The target is a bacterial methylated-DNA--[protein]-cysteine S-methyltransferase.

Target sequence: MPVQAPTPLGEQHAASGYALFPTAIGHCGIAWQGALLVGVQLPEDTGEAQTRARMQRRFPQLAECAMPPQVAAWAARVVATLQGARDDLCDVPLALDTVPPFNARVYALARRIPPGKTMTYGEMAAQLGEPGAARAVGQALGHNPFAPVVPCHRILAANGKTGGFSAGGGAATKMRMLDIEGAFAHDTLALFAPRD

Starting minibinder sequence: NEEEDNEKFKEDIEDFYKEYKKKGKSKEEKKFYLRLAQFMYKRRYKRIRDKVEKGETTPKHLEKKLENLSLVGKIIKEIVEDIKK

Predicted complex (target, then binder):
């Protein structure tokens, strides 16, 4: 009895999976499990194939399949915000019990930063009640599995650096997203505002 | 430390400038680099002002900070003139 080709399994596992979708900054990936977003992958200065490979490495137990309508709606909102829509995405349900408690606190605060505004790592650490913890905040944001739904691109070093354009690793993407949000104009005014 | 902060910012300026000078940029890409350079200038200016107000710098380190800021200003002027061509 010859073995038939395997039946596609993606439809049976549509409740969980990952998919790729195009945006103004390149191909992104989105991963879901039930009603929760478990990850987003921003492009890293490379094409669709590299985004797919990254998703496979991050989610080796998920299959690539069509997005359920709920997930497609989340992806569409990400697409729109990367085109300049002012959507804070703060109601997208995240699988936060998969991250360390400190990281979850950092991400909750980051989600309060509106499009076009920024905060420094030190300012964020102070608002968390842990002044001097700027390095730990940076580490939590560097492990952010949900960008740009958790908008780690809106948290900047105080030193004014560009993020090392030639080095890779997402610095150029971060600055492009801030530019799309108009942060270069508005953030300058906020930086010079009087403090009480 | 302040010496390391100054050197890292100078390296960032040089890296930014190398990327800007790569051939083939559209006018819209040049405008992106202009907005980003102005953003760098304003954020670095605020940092310098804050350090002076808090007494967290020395005259020698401040001189280097102002030299680096002036370099960003020169790059901004260059990009403006480049866009006009």

Every structure and binding effect here is computed; nothing has been measured.

## Aspartate 12 to glutamate

Relative to the starting design, aspartate 12 to glutamate makes an essentially equivalent binder in the predictions. We are on the binder's first helix, where Asp12 rests against target Lys161 and hydrogen-bonds to the backbone of target Thr162. Glutamate, one carbon longer, keeps those contacts and adds packing and a side-chain hydrogen bond with Thr162. Elsewhere, binder Arg43 reaches the backbone of target Lys161, while binder Tyr33 leaves target Phe165. These changes may offset one another, and the start remains our running best.

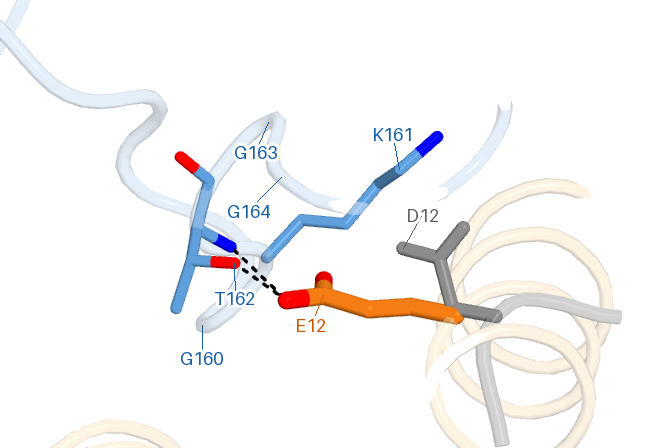
Aspartate 12 to glutamate beside target Lys161 and Thr162, with the old side chain gray, the new one orange and target residues blue. Throughout, dashed lines are the polar contacts of just the one model drawn; the text goes by what most predictions agree on, which may be fewer bonds.

## Phenylalanine 32 to leucine

Phenylalanine 32 to leucine seems to diminish predicted affinity sharply. On the binder's second helix, the ring lies against target Phe165, Met175, Arg176 and Asp179. The leucine mutant cannot be placed reliably on the target, so we have no new contacts to read. Leucine is still hydrophobic, which suggests that this patch needs the breadth of a flat ring. We keep phenylalanine.

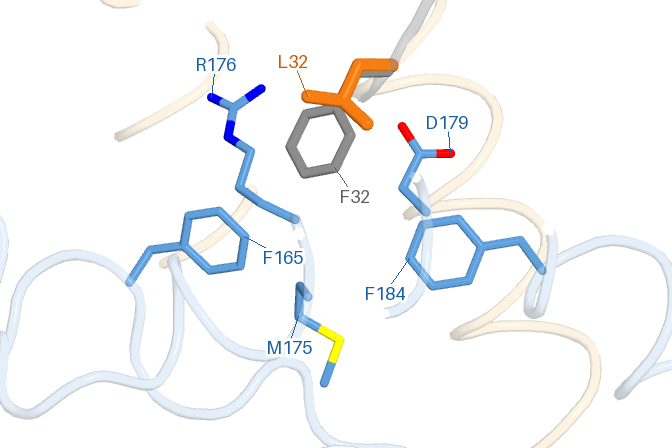
Phenylalanine 32 to leucine, overlaid on the earlier design's pose, near target Phe165, Met175, Arg176 and Asp179.

## Lysine 42 to tyrosine

Judged against the running best, lysine 42 to tyrosine confers no real change in predicted binding. Farther along the second helix, the lysine touches target Thr188. Tyrosine keeps that contact and also leans on target His186, but the wider footprint brings no evident benefit, so lysine stays.

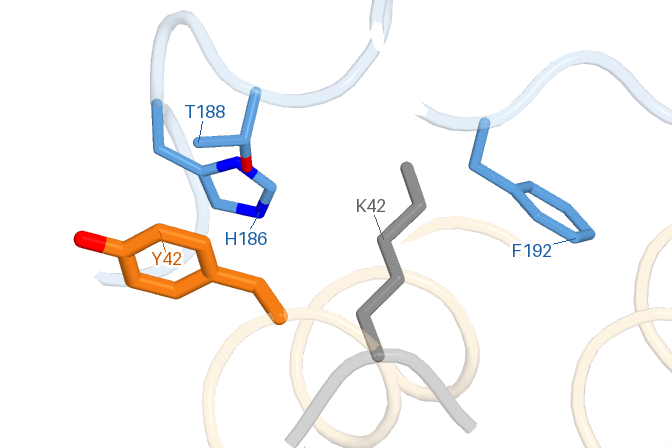
Lysine 42 to tyrosine, with target His186, Thr188 and Phe192.

## Leucine 36 to valine

Relative to the running best, leucine 36 to valine is predicted to make a far better binder. This second-helix position faces a hydrophobic cluster of target Phe165, Met175 and Phe184, and both side chains touch those same residues. The new contact appears on the first helix, where binder Asp12 gains a hydrogen bond to the backbone of target Gly163.

Why would removing a carbon help? One reading is that leucine crowds the cluster, while valine covers it and lets both helices settle against the target. We carry Val36 forward in the new running best.

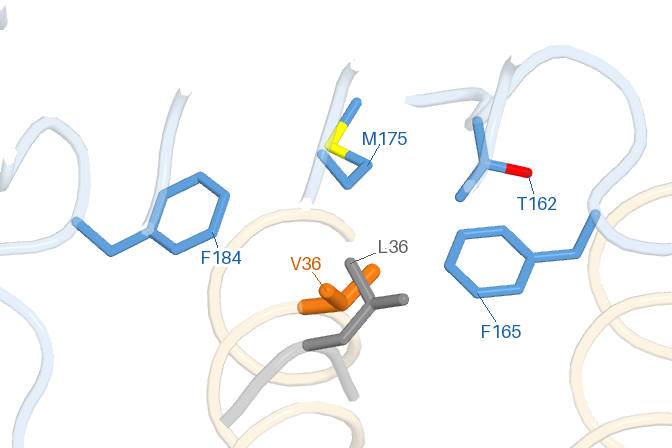
Leucine 36 to valine, with target Phe165, Met175 and Phe184.

## Lysine 42 to threonine

Lysine 42 to threonine seems to leave computed affinity intact. In our Val36 design, binder Lys42 only grazes target His186, Asp187 and Thr188. The shorter, neutral threonine sits against target Asp187 and Leu191. Apparently neither lysine's reach nor its charge matters much here, and the running best stands.

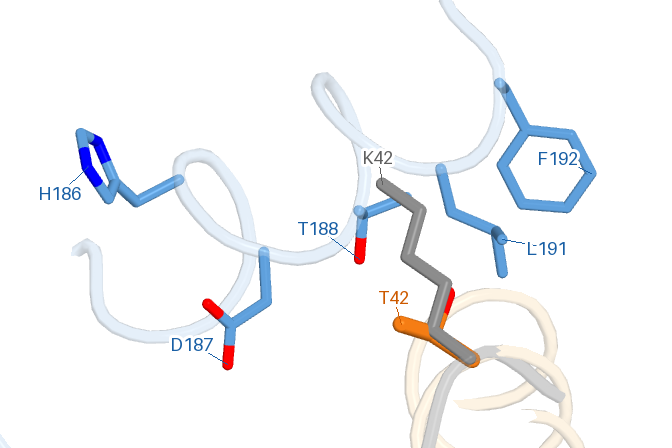
Lysine 42 to threonine, with target His186, Asp187, Thr188 and Leu191.

## Aspartate 12 to asparagine

Judged against the running best, aspartate 12 to asparagine confers about the same modelled binding. Binder Asp12 now hydrogen-bonds to the target backbone at Thr162, Gly163 and Gly164, and to the Thr162 side chain. Asparagine, similar in shape but uncharged, retains these bonds except the one to Gly164, and stops packing against Thr162.

The surroundings shift too: binder Asp5 and Lys8 engage target Lys161, for instance, while binder Phe32 and Tyr33 leave target Phe165. We can infer that position 12 can do without its charge if it still offers hydrogen bonds. Aspartate stays.

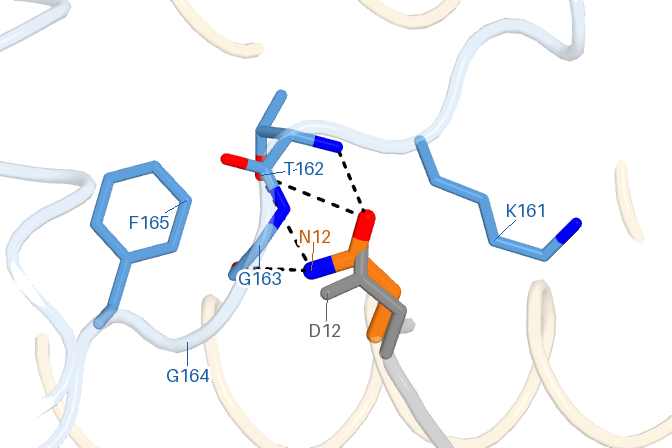
Aspartate 12 to asparagine, beside the target loop from Lys161 to Phe165.

## Leucine 69 to lysine

Relative to the running best, leucine 69 to lysine makes a poorer binder in the predictions. We have moved to the third helix, where neither side chain makes lasting contact with the target. Yet binder Arg43 loses its packing against target Leu156 and its hydrogen bond to the backbone of target Ala157. Binder Asp5 and Asp15 gain contacts with target Lys161 and Phe165, respectively, evidently without making up the difference.

The effect looks indirect. Perhaps a charge in place of leucine disturbs how the binder's own helices fit together. We keep leucine.

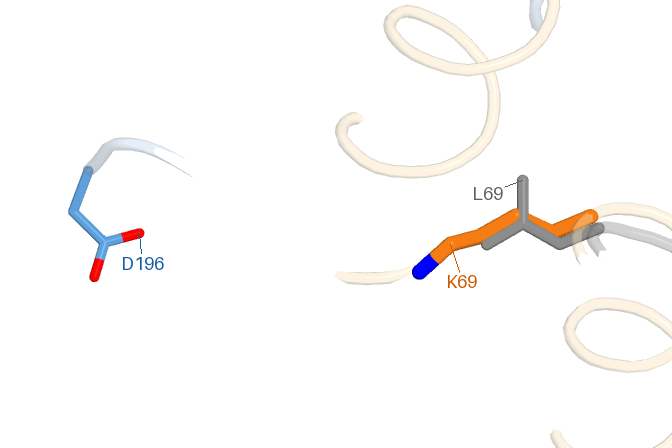
Leucine 69 to lysine, with target Asp196.

## Phenylalanine 39 to methionine

Phenylalanine 39 to methionine seems to preserve predicted affinity. From the second helix, the ring contacts target Leu156 and Phe184. Methionine keeps Phe184 and exchanges Leu156 for target Met175, while binder Arg43 picks up a hydrogen bond to target Thr118. A flexible hydrophobic chain appears to serve this patch about as well as a ring. With nothing gained, Phe39 remains.

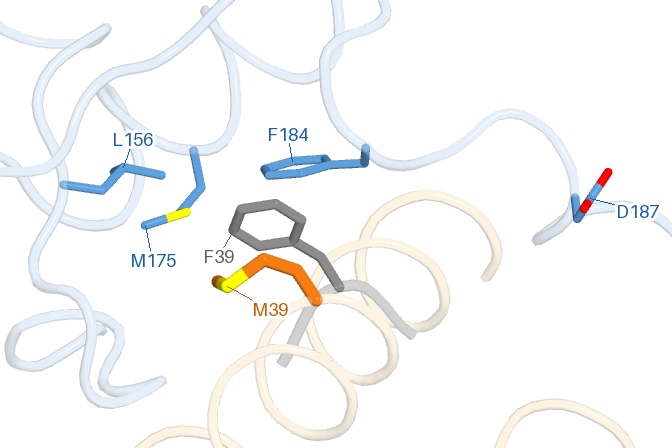
Phenylalanine 39 to methionine, with target Leu156, Met175 and Phe184.

## Arginine 47 to tyrosine

Judged against the running best, arginine 47 to tyrosine confers improved predicted binding. Both side chains reach from the second helix to Asn159 in a target loop, and in the mutant, binder Asp5 also forms a salt bridge with target Lys161.

The partner at position 47 is unchanged, so any explanation is tentative. A stiff ring may offer the asparagine a steadier surface than flexible arginine does, or shedding a positive charge may help on a helix already rich in them. Tyr47 joins Val36 in the running best.

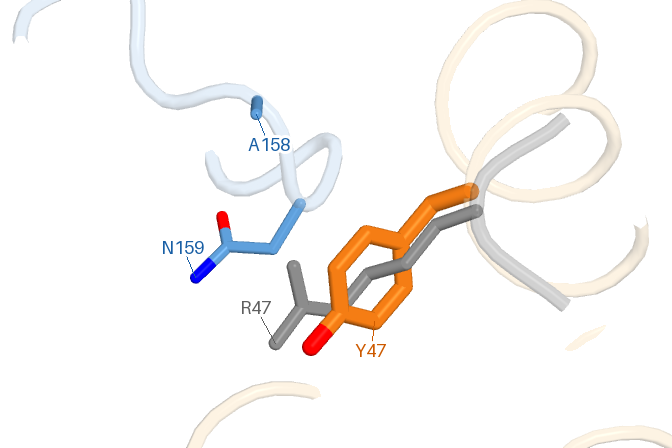
Arginine 47 to tyrosine, with target Ala158 and Asn159.

## Tyrosine 33 to methionine

Relative to this running best, tyrosine 33 to methionine is expected to make an equivalent binder. Either side chain extends from the second helix to lie against target Phe165. Nonpolar contact seems sufficient here, with no special need for the ring or its hydroxyl. We stay with tyrosine.

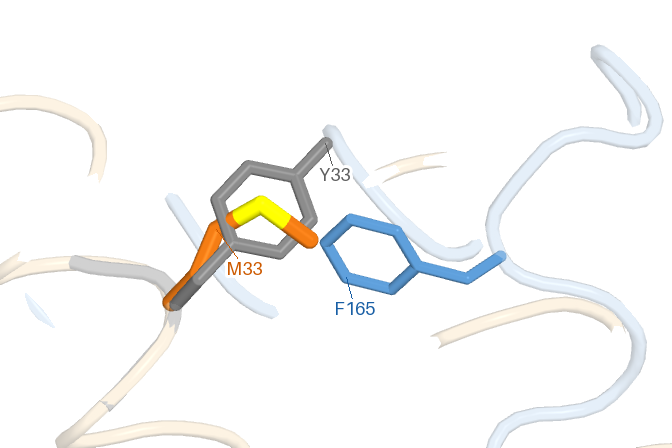
Tyrosine 33 to methionine, with target Phe165.

## Aspartate 12 to glutamate, revisited

With Val36 and Tyr47 in place, aspartate 12 to glutamate again seems to leave predicted affinity intact. Glutamate retains the hydrogen bonds to target Thr162 and Gly163 and adds packing against Gly163, but gives up the backbone bond to target Gly164. Binder Met40 also loses touch with target Thr162. The loop apparently accommodates either length of acid, and we keep aspartate.

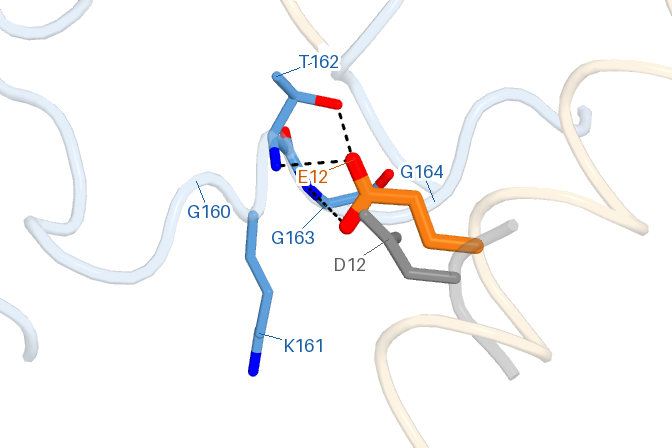
Aspartate 12 to glutamate, beside the target loop from Gly160 to Gly164.

## Aspartate 15 to leucine

Judged against the running best, aspartate 15 to leucine confers no appreciable change in computed binding. On the first helix, Asp15 lies along target Gly164, Phe165 and Ser166, hydrogen-bonding to the backbone of Phe165 and Ser166 and to the serine's hydroxyl. Leucine retains only the Gly164 contact.

You might expect a penalty, and the contacts don't explain its absence. Possibly those hydrogen bonds only just repay the cost of pulling aspartate out of water. Asp15 stays.

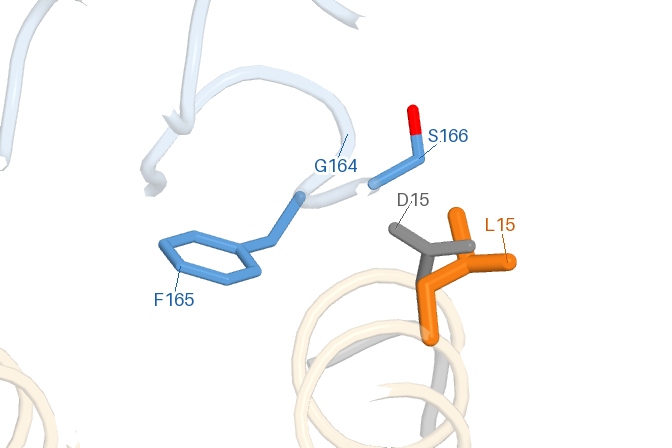
Aspartate 15 to leucine, with target Gly164, Phe165 and Ser166.

## Phenylalanine 32 to glutamine

Relative to the running best, phenylalanine 32 to glutamine is predicted to make a far poorer binder. The ring now presses against Met175, Arg176 and Asp179 on a target helix, whereas glutamine merely brushes Arg176 and Asp179. Packing also slips between binder Asp15 and target Gly164 and Ser166, and between binder Met40 and target Thr162.

Remember that even charged residues have carbon stems that a ring can cover. A smaller, polar amide probably does that job badly. We keep Phe32.

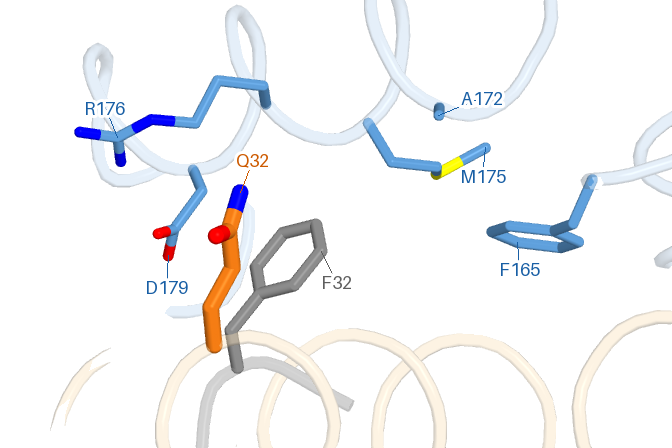
Phenylalanine 32 to glutamine, with target Met175, Arg176 and Asp179.

## Valine 36 to isoleucine

Valine 36 to isoleucine seems to diminish modelled affinity. Isoleucine touches target Phe165, Met175 and Phe184 just as valine does, so the partners alone tell us little. But compare the side chains: isoleucine shares valine's branching near the backbone and has leucine's size. Since both larger residues trail valine, the likely issue is limited room. Valine remains.

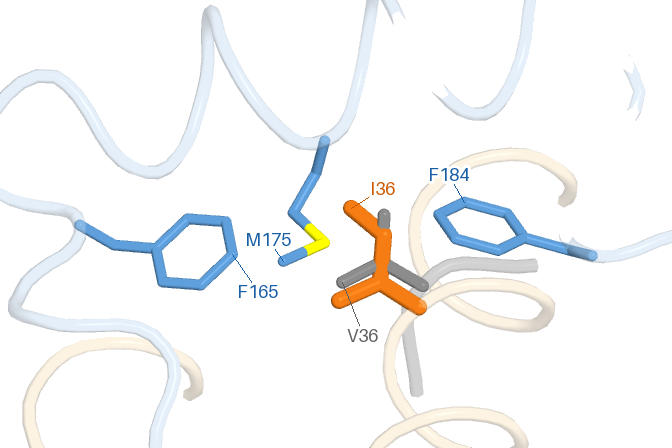
Valine 36 to isoleucine, with target Phe165, Met175 and Phe184.

## Lysine 42 to glycine

Judged against the running best, lysine 42 to glycine confers essentially no change in predicted binding. In the current design, binder Lys42 hydrogen-bonds to the backbone of target His186. Glycine has no side chain and makes no persistent contact, which suggests that the bond is worth little. We leave lysine in place.

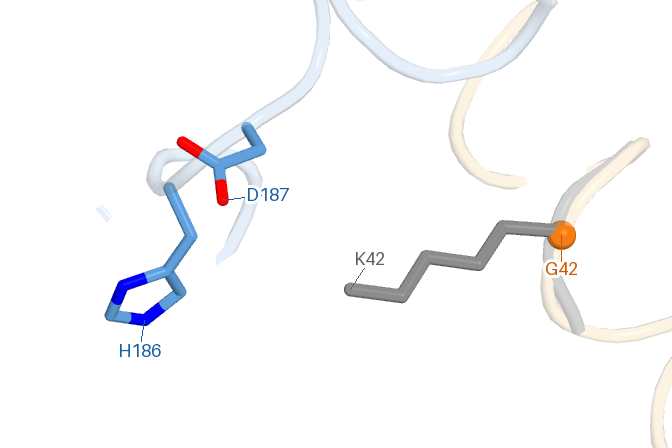
Lysine 42 to glycine, with target His186 and Asp187.

## Lysine 42 to arginine

Relative to the running best, lysine 42 to arginine makes a comparable binder in the predictions. The positive charge remains, and the hydrogen bond moves along the target backbone from His186 to Phe184. Meanwhile, binder Gln38 loses its packing against target Thr188, and binder Arg44 comes close to the similarly charged target Lys161. This rearrangement has little net effect, so we retain lysine.

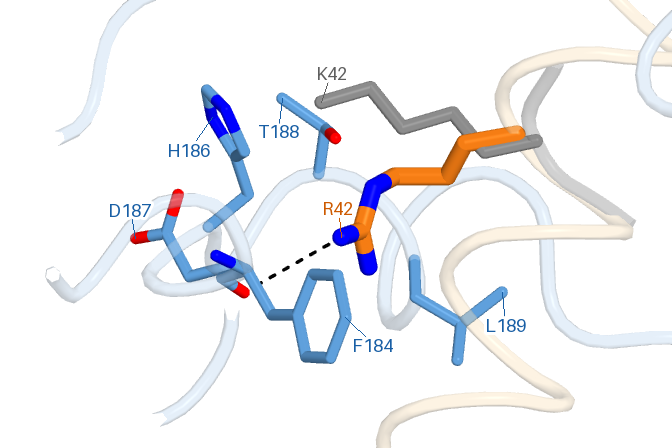
Lysine 42 to arginine, with target Phe184, His186 and Thr188.

## Phenylalanine 32 to methionine

Phenylalanine 32 to methionine seems to cut predicted affinity severely. Methionine still meets target Arg176 and Asp179 but misses target Met175. Over on the first helix, binder Asp12 loses its packing against target Thr162 and its bonds to the backbone of target Gly163 and Gly164.

Recall that the same substitution is tolerated at binder position 39. Here leucine, glutamine and methionine all fall far short, suggesting that the ring helps seat the whole interface. Phe32 stays.

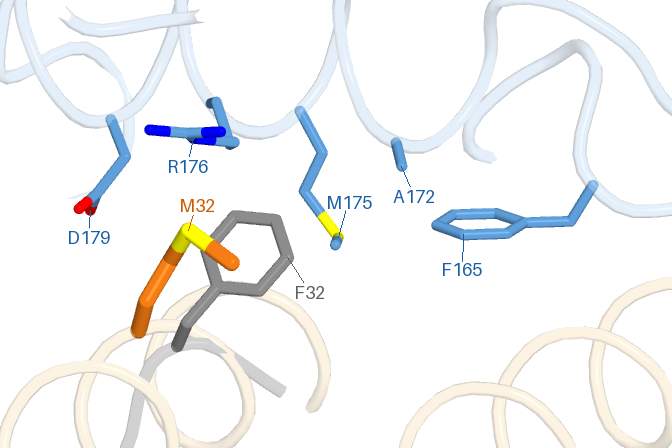
Phenylalanine 32 to methionine, with target Met175, Arg176 and Asp179.

## Lysine 8 to arginine

Judged against the running best, lysine 8 to arginine confers much the same computed binding. Both side chains reach from the first helix to lie alongside target Lys161, and in the mutant, binder Arg44 also brings its positive charge near that lysine. One long, basic residue apparently stands in for another, and we keep Lys8.

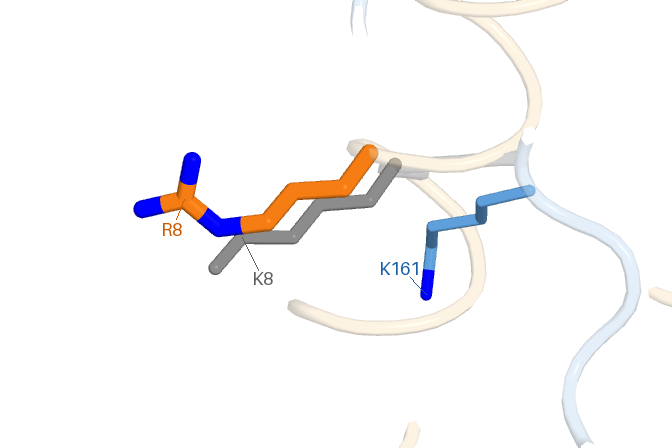
Lysine 8 to arginine, with target Lys161.

## What this target wants

The best design overall carries leucine 36 to valine and arginine 47 to tyrosine. It is predicted to bind far better than the start, and its interface is modelled with confidence.

Final sequence: NEEEDNEKFKEDIEDFYKEYKKKGKSKEEKKFYLRVAQFMYKRRYKYIRDKVEKGETTPKHLEKKLENLSLVGKIIKEIVEDIKK

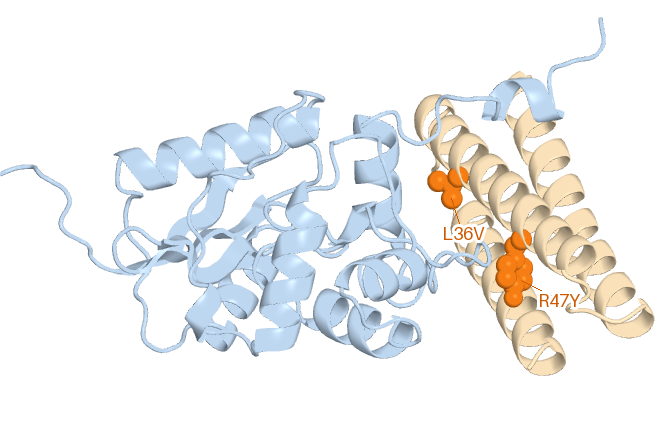
The whole final complex, with the target pale blue, the binder pale orange and the changed side chains, Val36 and Tyr47, as orange spheres.

So what do the predictions favor? Above all, they favor a close fit along the binder's second helix. That means a phenylalanine ring at position 32, against target Met175, Arg176 and Asp179, and a compact valine at 36, against target Phe165, Met175 and Phe184. At 47, beside target Asn159, they prefer tyrosine to arginine. Binder positions 33 and 39 add hydrophobic contact, and each accepts methionine in place of its ring.

On the first helix, the predictions accept aspartate, glutamate or asparagine at position 12, all of which hydrogen-bond to the target loop around Thr162. Binder Arg35 pairs with target Asp179, and binder Arg43 and Arg44 bond to the target backbone at Ala157 and Asn159, though no mutant tests these arginines directly. Binder positions 8, 15 and especially 42 tolerate the substitutions we have seen, so a visible contact need not be an important one.

The predictions argue against giving up the ring at binder position 32, enlarging the valine at 36, or replacing Leu69 with lysine, even though that leucine has no lasting contact with the target.